# Side-chain replacements in a minibinder against H/ACA ribonucleoprotein complex subunit 2

The target was H/ACA ribonucleoprotein complex subunit 2 from an arthropod.

Target sequence: MGKIKTEKVDAAEEVDTSVVVKEEDSYEDKIRNASAIAQPMASKKLTKKVHKLIEKASKQKNFLRNGLKDVQIRLRKGETGLVVFAGDVTPIEIMCHLPAVCEEKNIPYCYMPSRKDLGAAMGVKRGTVAMLIREHPDYQDMYDKLKVELSTLPVPS

Starting binder sequence: DAFEEFLDAAEELLERLGLRYLLYQFRAFRREIARLDPEEQEAAAEARREVVFYIADRRPYDEETEALIERIKEAYRRYREELERAQ

Predicted complex (target, then binder):
């Protein structure tokens, strides 16, 4: 029983993984929890594509910036890329200037419903509220396609 | 009131500049702000002022847009004065 500590760690991670099924809200539930201000919001399909790009970028050192402060600093310094914000931040005002920066610098951006999903995409448990995804040859095709999709997101009326 | 004038003029600026995402976000903010506590309202208003002034100060605009920007800045200044008098 005490030696099951390694099994408990694995079992705890395993149990945490199986609880993922119980903890994972539907996309519709996540949208309900998101701020009405968080637009443009990624569709269910686009959310999956963005999640995949984040996973790939996270494997390239210095090609995924994460965290509100780091993203803000990098954008001010002139870095470009694709920007993703979490839509369930409360209060949303802590990040509301970054969309304006993106618009003025012609940086494609969107919101995703959940900061936990953003964190999970790069393999962390804590929520992440903002990411800057930098262009890299290892995922160039995916990046280029998403750049177009983000640049052409529909305007809510 | 001065805050409503700020909101109306700021929305007009975003619409005039064709900043459709920011415009939508601003309209959603206008609907949500009434639900906030007074201190939260003040903080949220200041955050939105920063957004609007960032846009306003990015580059020179035509004469009509510059006049609108001046209206925005004057309206927010008056709003801040009204808040201070209520303290």
């Amino acid at each position: 029983m005490g030696k099951i500590k390694t099994e408990k760690v694995d079992a705890a991670e395993e149990v945490d993984t199986s609880v993922v099924v119980k903890e994972e809200d539907s996309y519709e539930d996540k949208i309900r929890n998101a701020s009405a201000i968080a637009q443009p919001m990624a569709s269910k399909k686009l959310t999956k594509k963005v999640h995949k790009l984040i996973e790939k970028a996270s494997k390239q050192k210095n090609f995924l910036r994460n965290g509100l402060k780091d993203v803000q600093i990098r954008l001010r310094k002139g870095e470009t890329g694709l920007v993703v914000f979490a839509g369930d931040v409360t209060p949303i005002e802590i990040m509301c200037h970054l969309p304006a920066v993106c618009e003025e610098k012609n940086i494609p951006y969107c919101y995703m419903p959940s900061r936990k999903d953003l964190g999970a995409a790069m393999g962390v448990k804590r929520g992440t509220v903002a990411m800057l995804i930098r262009e890299h040859p290892d995922y160039q095709d995916m990046y280029d396609k998403l750049k177009v999709e983000l640049s052409t997101l529909p305007v809510p009326s | 009131d001065a805050f409503e004038e700020f909101l109306d003029a700021a929305e007009e600026l975003l619409e005039r500049l064709g900043l459709r995402y920011l415009l939508y976000q601003f309209r959603a903010f206008r609907r949500e702000i009434a639900r906030l506590d007074p201190e939260e309202q003040e903080a949220a208003a200041e955050a939105r002022r920063e957004v609007v002034f960032y846009i306003a100060d990015r580059r020179p605009y035509d004469e009509e847009t510059e006049a609108l920007i001046e209206r925005i800045k004057e309206a927010y200044r008056r709003y801040r004065e009204e808040l201070e008098r209520a303290q």

All structures and effects on binding were computed from predicted models of the interface, and none was measured.

## 1. Q25N

In the starting design, the first template, Gln25 of binder helix 2 lay against the target's Ile37 and hydrogen-bonded to its Tyr109 and Gln39 backbone. The Q25N variant was predicted to bind far less tightly than the template.

Asparagine kept the Ile37 contact and bonded to that residue's backbone, but lost both original hydrogen bonds. Binder Leu22 and Arg48 also left target Pro99 and Cys96, although binder residues 19 to 21 gained contacts with target Glu103. The amide, one methylene shorter, probably could not reach its former partners.

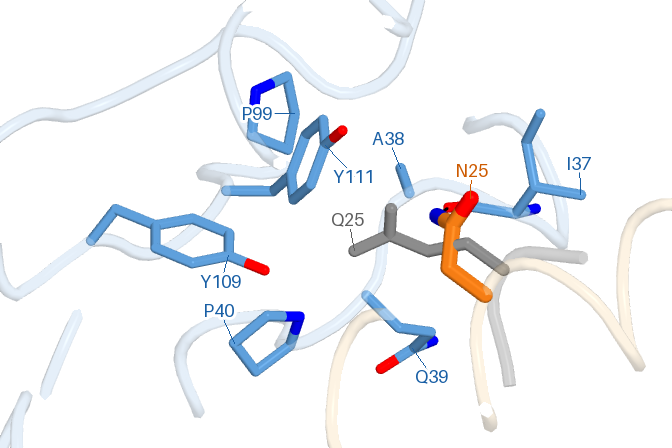
Q25N near target Ile37, Gln39 and Tyr109, with the old side chain in gray, the new one in orange and target residues in blue. Dashes in these pictures mark polar contacts in a single prediction; the description keeps to bonds found in a majority of the models.

## 2. F29M

Phe29, also in binder helix 2, rested on the target's Ile37. With F29M present, the binder's predicted hold loosened greatly.

Methionine touched Ile37 and additionally target Glu93, so lost contacts did not explain the result. A flexible chain may have supported this region less well than a rigid ring.

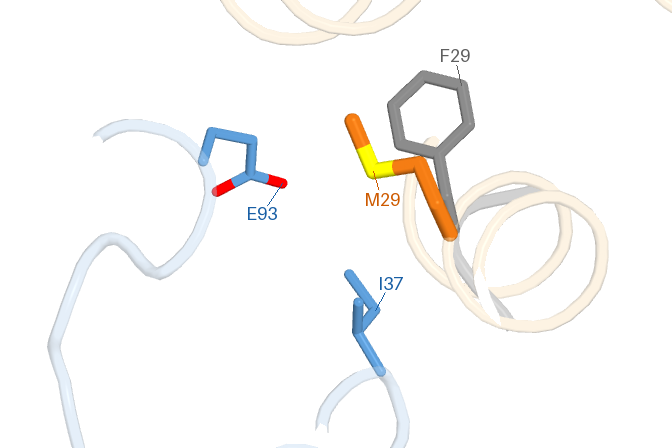
F29M with target Ile37 and Glu93.

## 3. A44V

Ala44 of binder helix 3 sat against the target's Glu93. The computed verdict on A44V was a severely impaired binder.

Valine met target Ile92 instead, while binder Arg48 and Tyr54 lost target Cys96 and Glu104. Changes so far along the helix suggested that the larger side chain had shifted it.

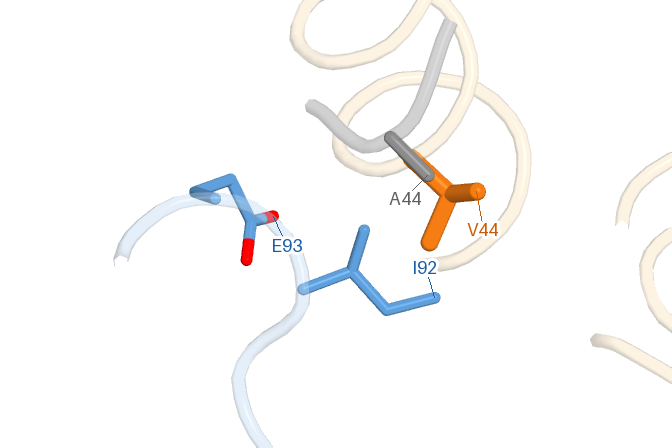
A44V with target Ile92 and Glu93.

## 4. L19Y

Leu19, in the binder loop preceding helix 2, only grazed the target's Glu103. L19Y was expected to improve binding, and the variant became the template.

Tyrosine lay fully against Glu103, and binder Arg59 gained a salt bridge to target Glu104. A longer aromatic side chain with a polar tip probably suited this acidic patch, since it could cover the methylene groups of a glutamate while tolerating its charge.

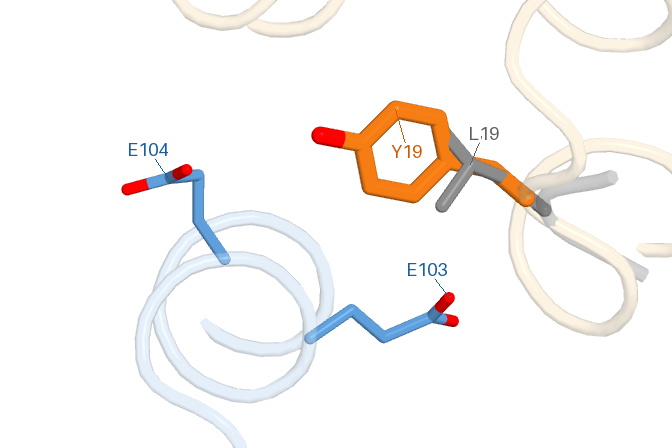
L19Y with target Glu103 and Glu104.

## 5. F29M

In the Tyr19 template, binder Phe29 made only marginal contact with the target's Ile37 and Glu93. The binder bearing F29M was predicted to adhere less well than this template.

Methionine settled against Ile37, and binder Tyr54 gained a hydrogen bond to target Glu104. The added contacts could not account for a decline, which hinted that the ring mattered within the binder itself.

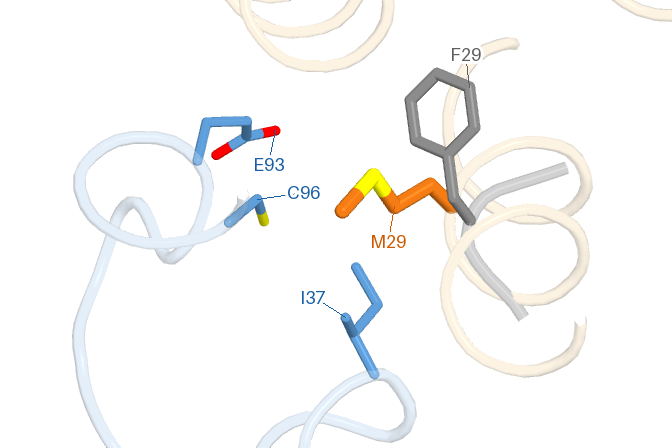
F29M with target Ile37, Glu93 and Cys96.

## 6. R20K

Arg20, in the binder loop, leaned on Val155 near the target's C-terminus. The R20K variant was predicted to bind about as tightly as the template, and was not carried forward.

Lysine preserved the Val155 contact. Both residues offer an aliphatic stalk and a positive charge, so the guanidinium group appeared dispensable.

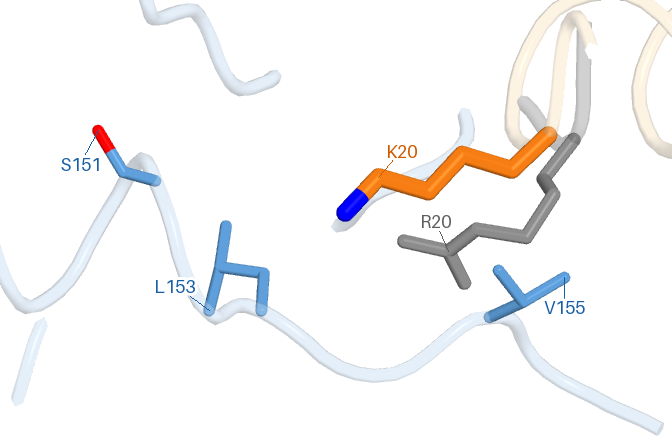
R20K with target Ser151, Leu153 and Val155.

## 7. R58Q

Arg58, at the end of binder helix 3, lay against the target's Glu104. With R58Q in place, the predicted hold tightened, and this variant, retaining Tyr19, became the template.

Glutamine kept the contact, and binder Tyr19 now reached Glu104 as well, although binder Tyr24 lost target Val155. With binder Arg59 already paired to the glutamate, a second positive charge may have added little, while a smaller polar side chain left room for the tyrosine.

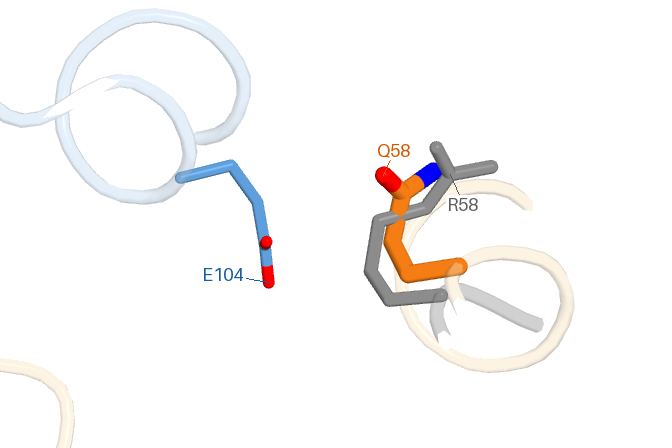
R58Q with target Glu104.

## 8. V51F

Val51, midway along binder helix 3, touched the target's Cys96 and His97. The computed verdict on V51F was a roughly equivalent binder, and valine was retained.

Phenylalanine kept Cys96 but exchanged His97 for target Ala100, while binder Ile55 and Arg20 gained contact with target Ala100 and Val155, respectively. The site seemed to accommodate a larger hydrophobic group without rewarding it.

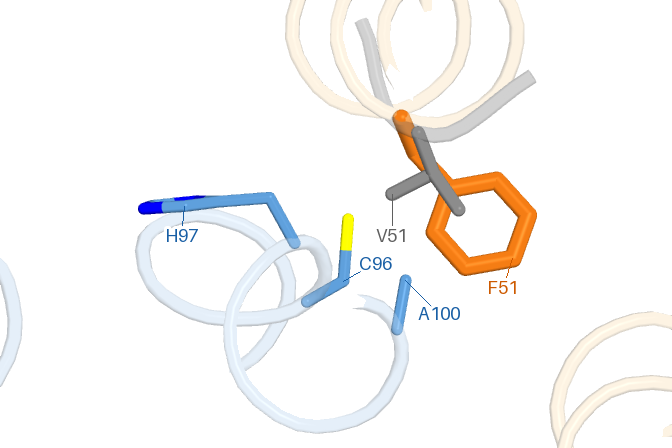
V51F with target Cys96, His97 and Ala100.

## 9. F29M

With Tyr19 and Gln58 in the template, binder Phe29 still only brushed the target's Ile37 and Glu93. F29M was expected to weaken binding.

Methionine and binder Gln25 both closed on Ile37, but binder Arg20 lost its hydrogen bond to the target's Leu153 backbone. Methionine had now fared poorly in three backgrounds despite touching Ile37, consistent with an indirect role for the ring.

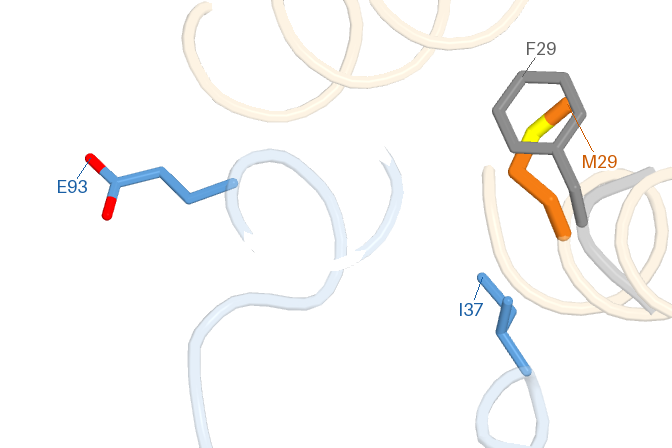
F29M with target Ile37 and Glu93.

## 10. F29A

The same binder ring, at the fringe of target Ile37 and Glu93, was next reduced to a methyl group. The binder bearing F29A was predicted to adhere far less well than the template.

Alanine touched Ile37, and binder Arg20 gained target Val155. However, binder Leu22 left target Pro99 and no longer rested on target Glu103, to which binder Tyr21 also lost its backbone hydrogen bond. Phe29 may therefore have braced helix 2 in the position these residues required.

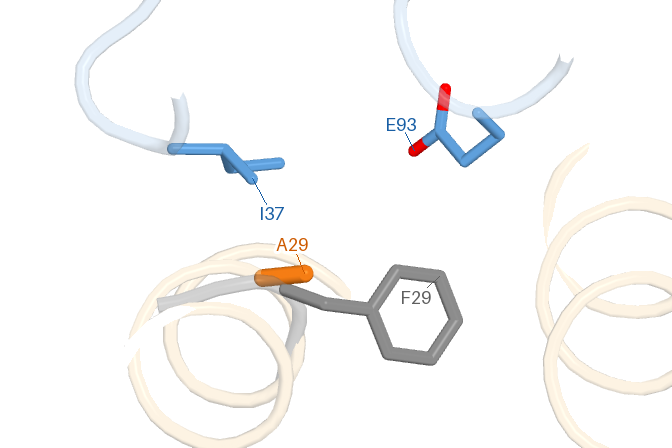
F29A with target Ile37 and Glu93.

## 11. L22E

Leu22, at the start of binder helix 2, nestled against the target's Pro99, Ala100 and Glu103, its backbone hydrogen-bonding to Glu103. The L22E variant was predicted to bind far less tightly than the template.

Glutamate kept that bond and added one to the Ala100 backbone, but lost Pro99 and brought its negative charge close to Glu103. Binder Tyr54 also left target Glu104. Repulsion and the loss of hydrophobic cover probably outweighed the new bond.

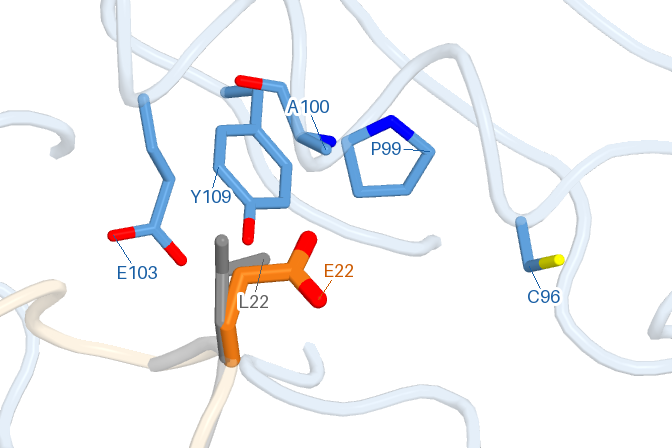
L22E with target Pro99, Ala100 and Glu103.

## 12. R48M

Arg48 of binder helix 3 lay against the target's Cys96. With R48M present, the predicted hold loosened greatly.

Methionine lost Cys96 and scarcely reached target Met95. Binder Ala47 left target Glu93, and binder Leu22 no longer rested on target Pro99 or Glu103. Although no salt bridge was involved, arginine's length or charge may have helped seat the helix on this acidic face.

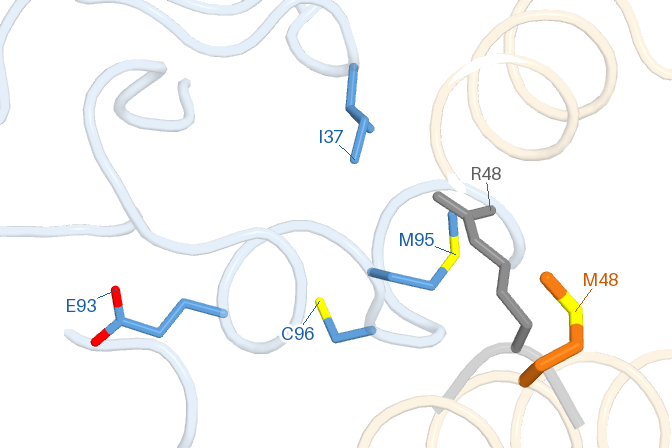
R48M with target Glu93, Met95 and Cys96.

## 13. A44Y

Binder Ala44, still resting on the target's Glu93, was replaced with a large aromatic residue. The computed verdict on A44Y was a severely impaired binder.

Tyrosine lay against target Pro91 and Met95 instead, and binder Arg48 and Val51 both lost target Cys96. As with valine, added bulk appeared to displace helix 3.

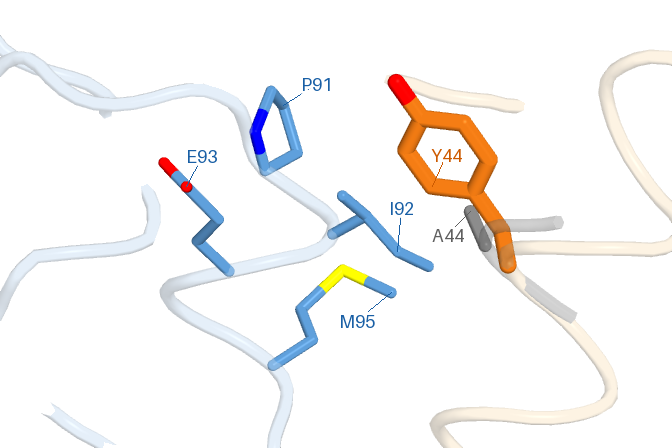
A44Y with target Pro91, Glu93 and Met95.

## 14. Q58Y

Binder Gln58 touched the target's Glu104 at the end of helix 3. Q58Y was expected to weaken binding.

Tyrosine kept the contact and hydrogen-bonded to the Glu104 backbone, and small gains appeared at target Val155 and Ile37. However, binder Arg20 and Tyr21 lost their backbone hydrogen bonds to target Glu103. The ring may have crowded the nearby binder loop, in keeping with the preference for glutamine over the larger arginine.

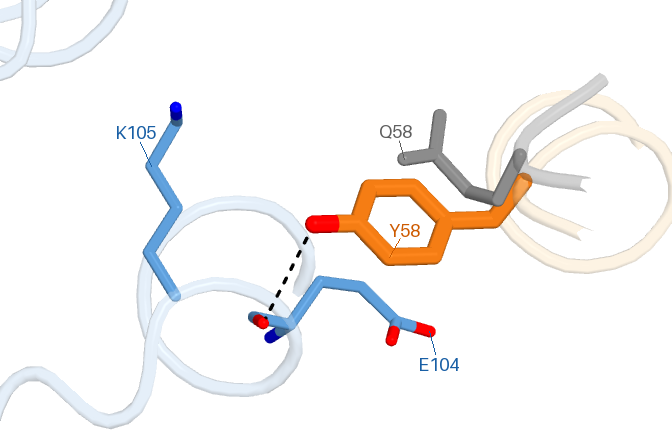
Q58Y with target Glu104 and Lys105.

## 15. I55E

Ile55 of binder helix 3 lay just within reach of the target's Ala100. The binder bearing I55E was predicted to adhere far less well than the template.

Glutamate was equally peripheral to Ala100, and binder Tyr54 lost target Glu104. These modest changes did not explain so large an effect. The charge may have been unfavorable near the target's glutamates, or isoleucine may have supported the binder's core.

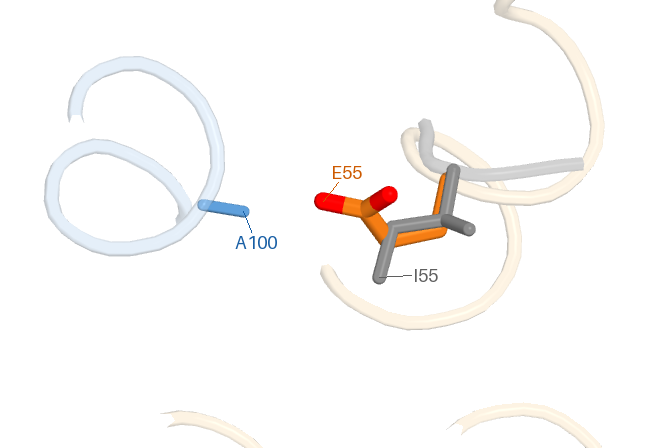
I55E with target Ala100.

## 16. Y19L

Binder Tyr19 covered the target's Glu103 and Glu104 and hydrogen-bonded to the latter. The Y19L variant, which restored the original residue while keeping Gln58, was predicted to bind far less tightly than the template.

Leucine only skimmed Glu103, and the backbones of binder Arg20, Tyr21 and Leu22 all lost their hydrogen bonds to it. Gains elsewhere, including a bond from binder Tyr54 to Glu104, did not compensate. Tyrosine thus appeared to hold the loop against the acidic patch.

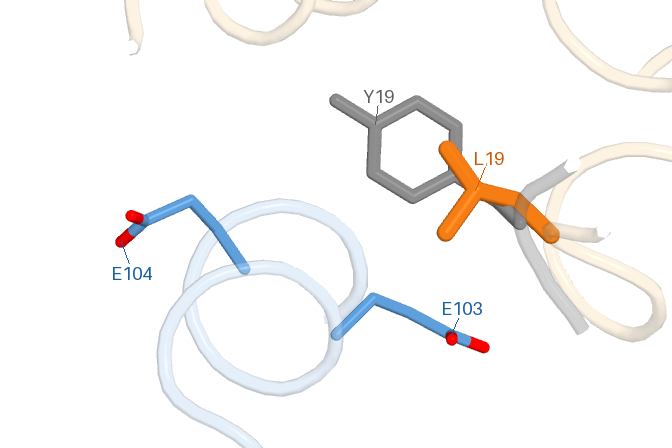
Y19L with target Glu103 and Glu104.

## The resulting design

The best design carried L19Y and R58Q. Its interface was modelled with confidence, and it was predicted to bind far better than the starting design.

Final binder sequence: DAFEEFLDAAEELLERLGYRYLLYQFRAFRREIARLDPEEQEAAAEARREVVFYIADQRPYDEETEALIERIKEAYRRYREELERAQ

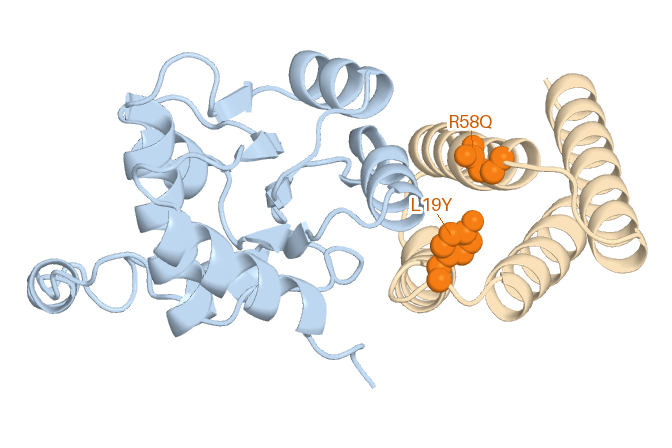
The final complex, with the target in pale blue, the binder in pale orange and the side chains that differ from the start as orange spheres.

## What the predictions favored

The predictions favored a binder anchored on the target's Glu103 and Glu104. On the binder, this meant tyrosine at position 19, a loop backbone able to bond to Glu103, a moderately sized polar glutamine at 58, and Arg59 as a salt-bridge partner for Glu104. Hydrophobic Leu22 covered target Pro99 and Ala100, while Gln25 supplied the reach to bond with target Gln39 and Tyr109. Binder Tyr21 and Tyr54 also made broad contacts, though neither was varied.

Along binder helix 3, the models preferred a small alanine at 44, facing target Glu93, and arginine at 48, over target Cys96. Phe29 and Ile55 were worth retaining despite their slight contact with the target, whereas position 20 tolerated lysine and position 51 phenylalanine. The predictions argued against glutamate at 22 or 55, added bulk at 44 or 58, a shorter amide at 25, and loss of the aromatic ring at 19 or 29.